# Interface substitutions in an Fv designed against a MafI family immunity protein

A helical methionine, accompanied by tyrosine and phenylalanine side chains, marked the site examined on a MafI family immunity protein from Bacteroidota. All structures and effects described here came from computational prediction, and no binding was measured.

Target sequence: MINEILTLDDVKQFAKELISEGLSFHPDDDFHDYVNLETKEPTYSEEEAGLRNKLMDKCFEICEQEDVDIYTLMMEEFLLETGLNKIIPLPSNE

Starting Fv: VH: QVQLQESGPGLVKPSQTLSLTCSFSGFSLDTSGMGVGWIRQPSGKGLEWLAHIQWDDMKKYNPSLKSRLTISKDTSKNQVSLKITSVTAADTAVYFCAHLATPFPYLDYWGQGTLVTVSS VL: DIQMTQSTSSLSASVGDRVTITCRASQSVSDFLNWYQQKPGKAVKLLIYYAKTLQSGVPSRFSGSGSGTDYTLTISSLQQEDFATYFCQQSYRYTFTFGQGTKLEIK

Numbering is sequential along each chain. Binder residues carry the prefix VH or VL, and unprefixed residues belong to the target. Each mutant was compared with the template, the best design up to that point.

## Heavy-chain loops and CDR-L3

The first mutant carried VH P103->M, replacing a CDR-H3 proline that lay against F78 and L84. Predicted binding was essentially unchanged, and the proline was kept. Methionine retained F78 and traded L84 for L79, apparently an even hydrophobic exchange.

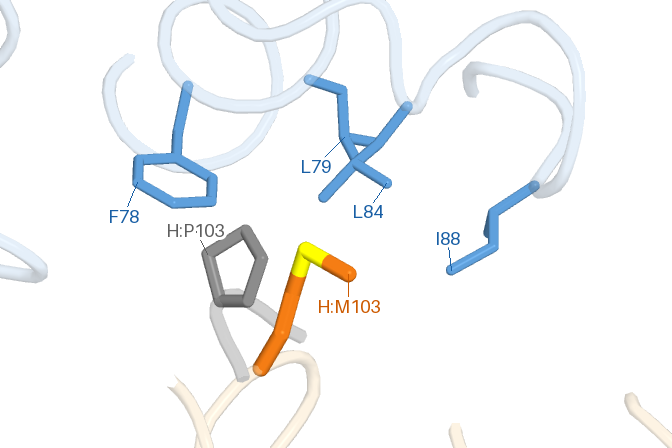
VH P103->M beside F78, L79 and L84, with the old side chain in gray, the new one in orange and target residues in blue. Throughout, dashed lines are the polar contacts of just the one model drawn; the description keeps to bonds found in a majority of the models.

VL Y94->L removed a CDR-L3 ring resting on H26. The mutant matched the template in silico and was not adopted. Leucine also reached H26, suggesting that this contact did not require an aromatic partner.

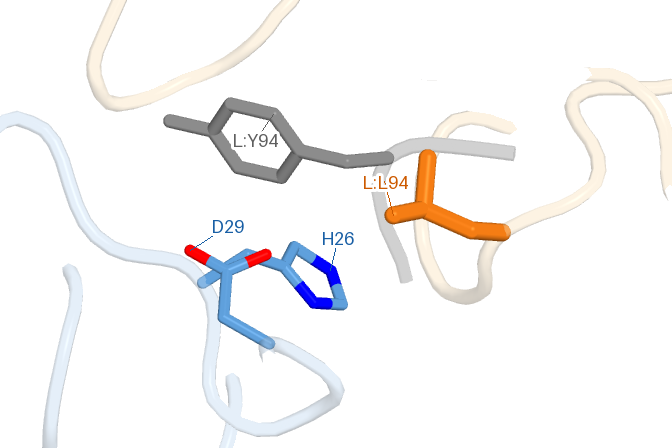
VL Y94->L near H26 and D29, with the old binder superposed on the new pose.

In CDR-H2, VH D56->N was paired with VH M58->R. The aspartate had grazed S24, Y34, V35 and L37, while the methionine contacted D29, D33 and Y34. The result was a predicted loss. The complex could not be modelled reliably, leaving the cause open.

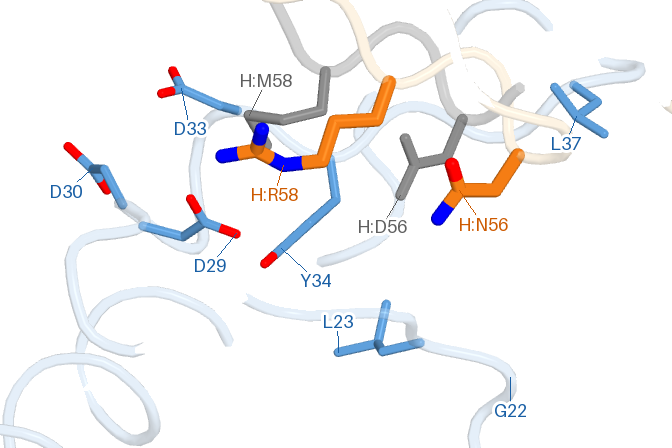
VH D56->N and VH M58->R, shown with D29, D33, Y34 and L37.

VH F104->L shrank a CDR-H3 side chain touching M75 and I88. Predicted binding was much stronger, and this mutant became the template. Leucine kept the M75 contact, and VH D56 gained a hydrogen bond to S24. The smaller hydrophobe may have let the heavy chain seat better.

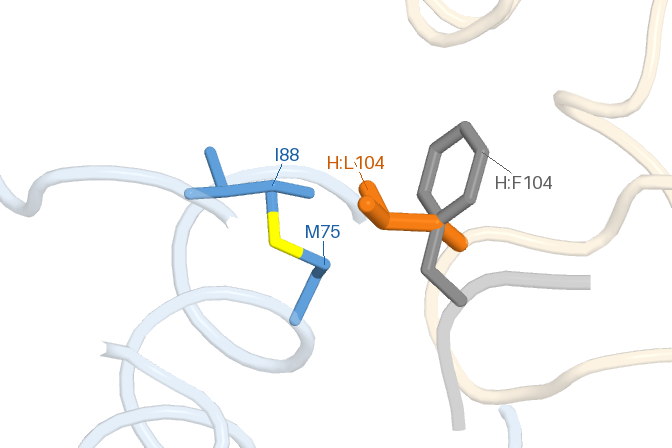
VH F104->L beside M75 and I88.

## Light-chain aromatics and the acidic loop

VL Y49->Q altered a framework residue with no persistent contact, and the accompanying VL Y50->D replaced a CDR-L2 ring lying on M75. This mutant underperformed badly in silico. The Fv shifted, with the glutamine meeting I88 and the aspartate finding no lasting partner. A carboxylate was probably ill suited to this nonpolar surface.

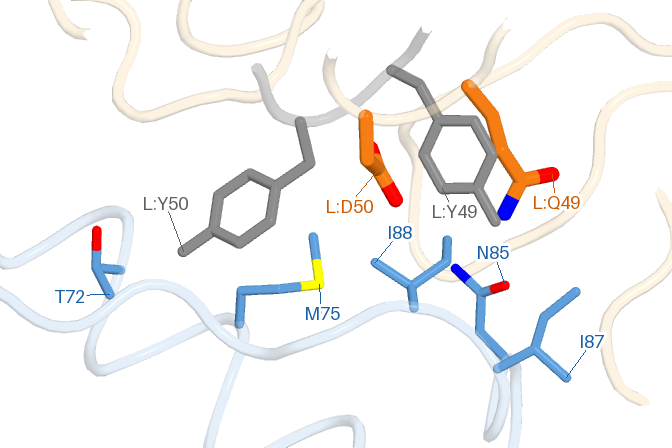
VL Y49->Q and VL Y50->D near T72, M75 and I88.

VH K60->R changed a lysine salt-bridged to D29, while VL F32->S removed a CDR-L1 ring spanning Y71, T72 and M75. A large predicted loss followed, with no dependable binding geometry. Because arginine conserves the charge, the missing ring was the likelier cause, although neither substitution was tested alone.

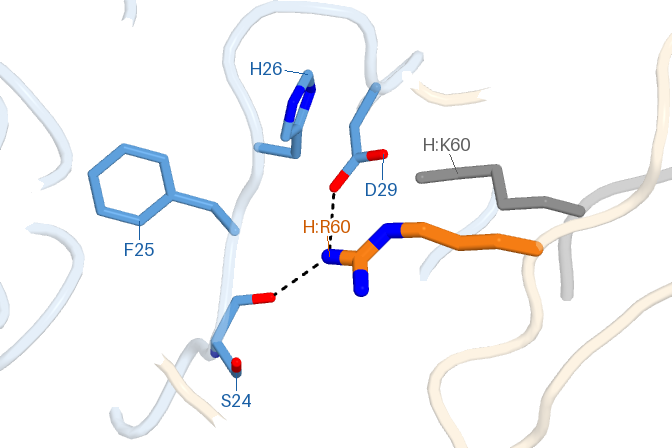
VH K60->R, shown with S24, H26 and D29.

## CDR-H2 and CDR-H3 around S24

The next mutant combined VH W55->Q, VH M58->K and VH T102->W. The tryptophan had touched S24, the methionine D29, D33 and Y34, and the threonine only the edge of L84. It outperformed the template in silico and replaced it.

In a shifted pose, VH Q55 hydrogen-bonded to S24 and the G22 backbone. VH K58 bonded to the S24 backbone and took over the D29 salt bridge from VH K60. VH W102 settled against S24, H26 and F78, with hydrogen bonds to the backbone of S24 and F25. Any of these could have contributed.

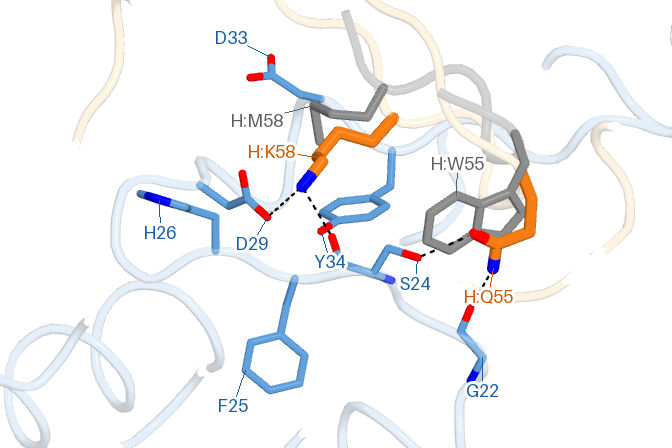
VH M58->K and VH W55->Q near G22, S24, D29 and Y34.

VH W102->E then put an acid in place of the indole contacting S24, F25, H26 and F78. Predicted binding was weaker. Glutamate merely brushed S24 and I88, which supported a role for the large ring in bridging the target's loop and helix.

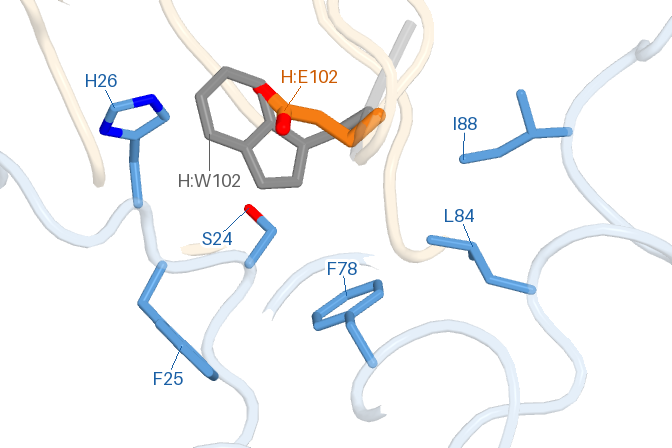
VH W102->E near S24, F25, H26 and F78.

VH Q55->W exchanged the glutamine bonded to G22 and S24 for the original residue, and VH A101->Q extended a CDR-H3 side chain that had no stable contact. The pair gave a predicted gain and was carried forward. Tryptophan preserved the G22 backbone bond while covering L23, S24 and F78, and VH Q101 reached I88. Added buried surface at either position could explain the result.

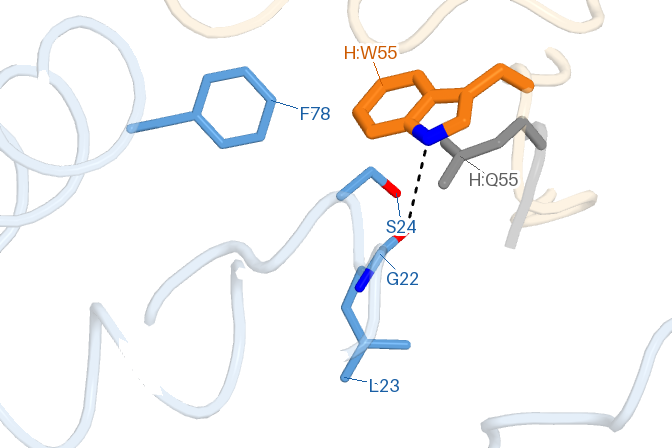
VH Q55->W beside G22, L23, S24 and F78.

That tryptophan was changed by VH W55->H, together with VL S30->K at a serine hydrogen-bonded to D69. Predicted binding hardly moved, so the template stood. Histidine held G22 and S24 but not L23 or F78, and lysine lay against D69. New hydrogen bonds from VH Q54 to S24 and from VH W102 to the F25 backbone may have compensated.

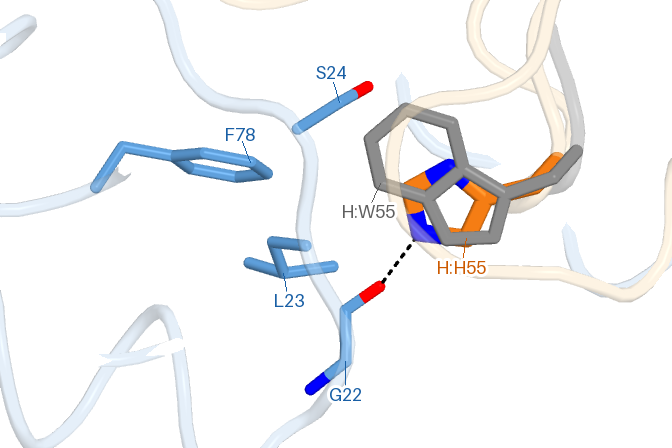
VH W55->H beside G22, L23, S24 and F78.

## The helical face

VH K60->Y, VH W102->T and VH P103->F were introduced together. The lysine had paired with D29, the tryptophan had covered S24, H26 and F78, and the proline had sat on M75, F78 and L79. Predicted binding was far weaker. Tyrosine offered D29 a hydrogen bond instead of a salt bridge, threonine made no lasting contact, and phenylalanine met F78 and L84. Losing the indole probably contributed, as it had with glutamate.

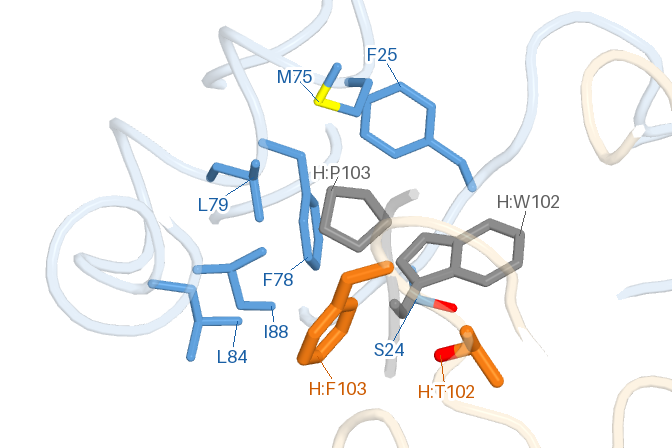
VH P103->F and VH W102->T near S24, M75, F78 and L84.

VH L104->N and VH Y106->D made CDR-H3 more polar where leucine had contacted M75 and I88 and tyrosine had skimmed I88. The predicted loss was large. The Fv moved, asparagine scarcely reached M75, and aspartate was unengaged. This patch appeared to prefer a hydrophobe to an amide of similar size.

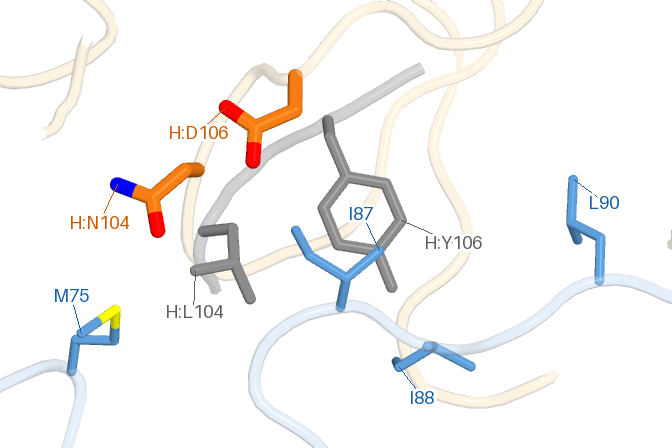
VH L104->N and VH Y106->D near M75, I87 and I88.

In CDR-L3, VL Y92->W accompanied VL Y94->F. The first tyrosine had hydrogen-bonded to D69, leaned on D69 and Y71, and bonded through its backbone to H26, which the second also touched. The mutant greatly underperformed in silico and yielded no trustworthy pose. Since VL Y94 had earlier tolerated leucine, the added bulk or missing hydroxyl at VL position 92 seemed the likelier cause.

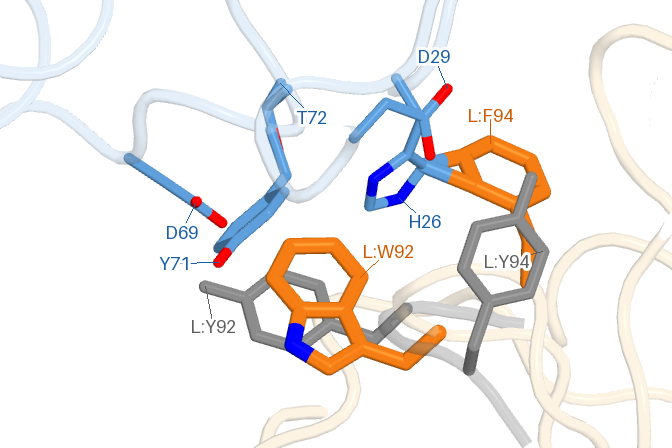
VL Y92->W and VL Y94->F, shown with H26, D69 and Y71.

VH P103->L, made alone, replaced the proline on M75, F78 and L79. Predicted binding weakened sharply. Leucine touched the same residues, but VH W55 lost G22 and F78, and VH D56 lost its bond to the S24 backbone. Methionine had been tolerated in the starting design, so the penalty may have reflected leucine's branching or a tighter fit in the remodelled interface.

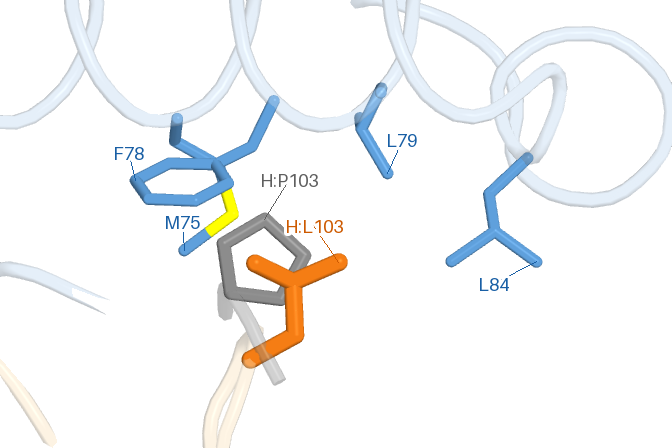
VH P103->L beside M75, F78 and L79.

## Contacts around D69 and D29

VL S30->A deleted the hydroxyl bonded to D69. There was no appreciable predicted gain or loss, and serine was retained. Alanine only grazed D69 and T72, while VL Y49 acquired a hydrogen bond to the P89 backbone. As with lysine, the serine's bond appeared dispensable.

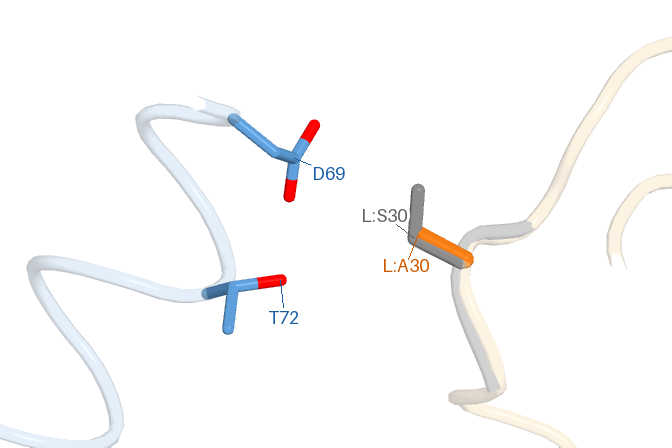
VL S30->A beside D69 and T72.

VH Q54->N, at a residue in marginal contact with S24, was combined with VL Y92->R and VL Y94->L, at the tyrosines engaging H26, D69 and Y71. This mutant underperformed in silico. Asparagine hydrogen-bonded to S24, arginine formed a salt bridge with D69, and leucine kept H26. However, VH W102 came away from S24, H26 and F78, which may have outweighed the new polar contacts.

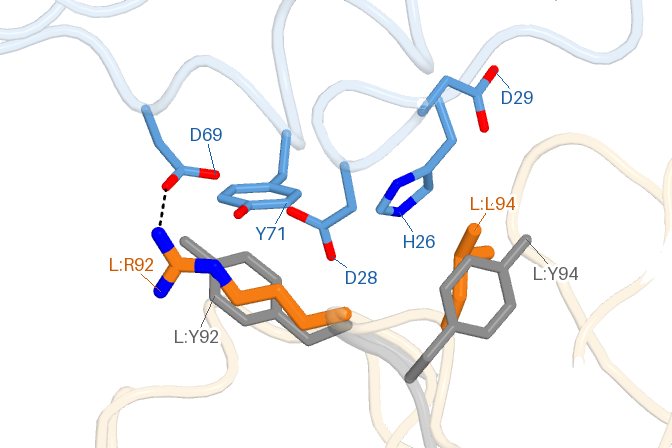
VL Y92->R and VL Y94->L near H26, D69 and Y71.

VH K58->R altered the lysine linking S24 and D29, and VL F32->T replaced the ring across Y71, T72 and M75. Together they produced a large predicted loss. In the displaced complex, arginine kept the D29 salt bridge but lost S24, and threonine held only M75. Both arginine at VH position 58 and a small residue at VL position 32 had appeared in earlier predicted losses, so either could have been responsible.

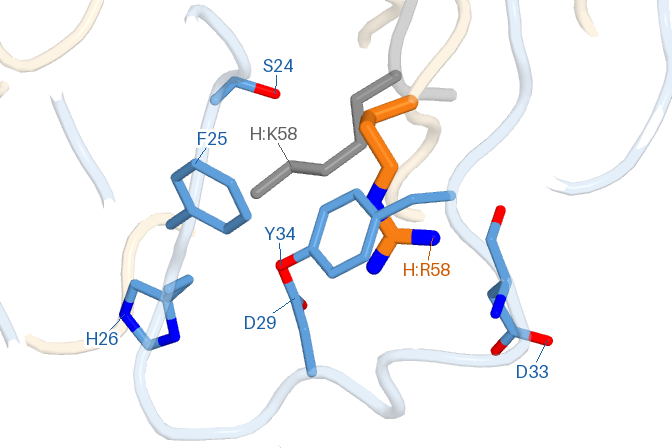
VH K58->R near S24, D29 and Y34.

## The interface as a whole

The best design was the template established by VH Q55->W and VH A101->Q. It differed from the start by VH M58->K, VH A101->Q, VH T102->W and VH F104->L, and its predicted binding was far stronger, with a confidently modelled interface.

Final Fv: VH: QVQLQESGPGLVKPSQTLSLTCSFSGFSLDTSGMGVGWIRQPSGKGLEWLAHIQWDDKKKYNPSLKSRLTISKDTSKNQVSLKITSVTAADTAVYFCAHLQWPLPYLDYWGQGTLVTVSS VL: DIQMTQSTSSLSASVGDRVTITCRASQSVSDFLNWYQQKPGKAVKLLIYYAKTLQSGVPSRFSGSGSGTDYTLTISSLQQEDFATYFCQQSYRYTFTFGQGTKLEIK

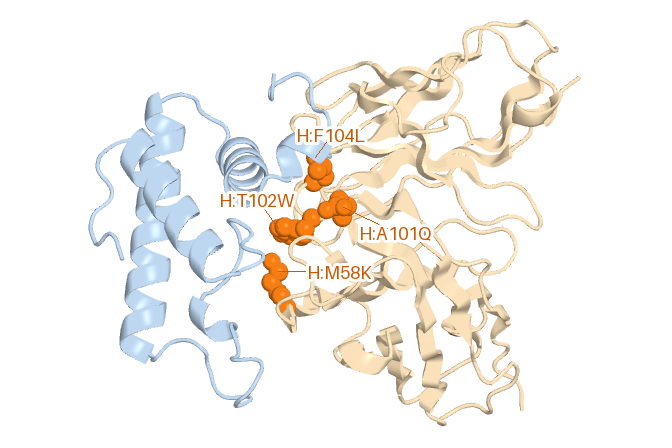
The final complex, with the target in pale blue, the binder in pale orange and side chains that differ from the start as orange spheres.

The predictions favored hydrophobic coverage of M75, F78 and I88 by CDR-H3, with a compact VH P103, an aliphatic VH L104, and the large ring of VH W102 reaching across to S24 and H26. On the neighbouring target loop, the preferred design placed hydrogen bonds at G22 and S24 through VH W55 and VH D56, and met D29 with VH K58 and VH K60. The aromatics VL F32, VL Y50 and VL Y92 appeared worth keeping, although each was varied only in combination. VL S30, VL Y94 and VH W55 were more permissive.

The predictions disfavored acidic or small polar replacements at the hydrophobic contacts, as well as both combinations containing arginine at VH position 58. They also disfavored substitutions that kept or added local contacts while pulling the two interface tryptophans, singly or together, off F78.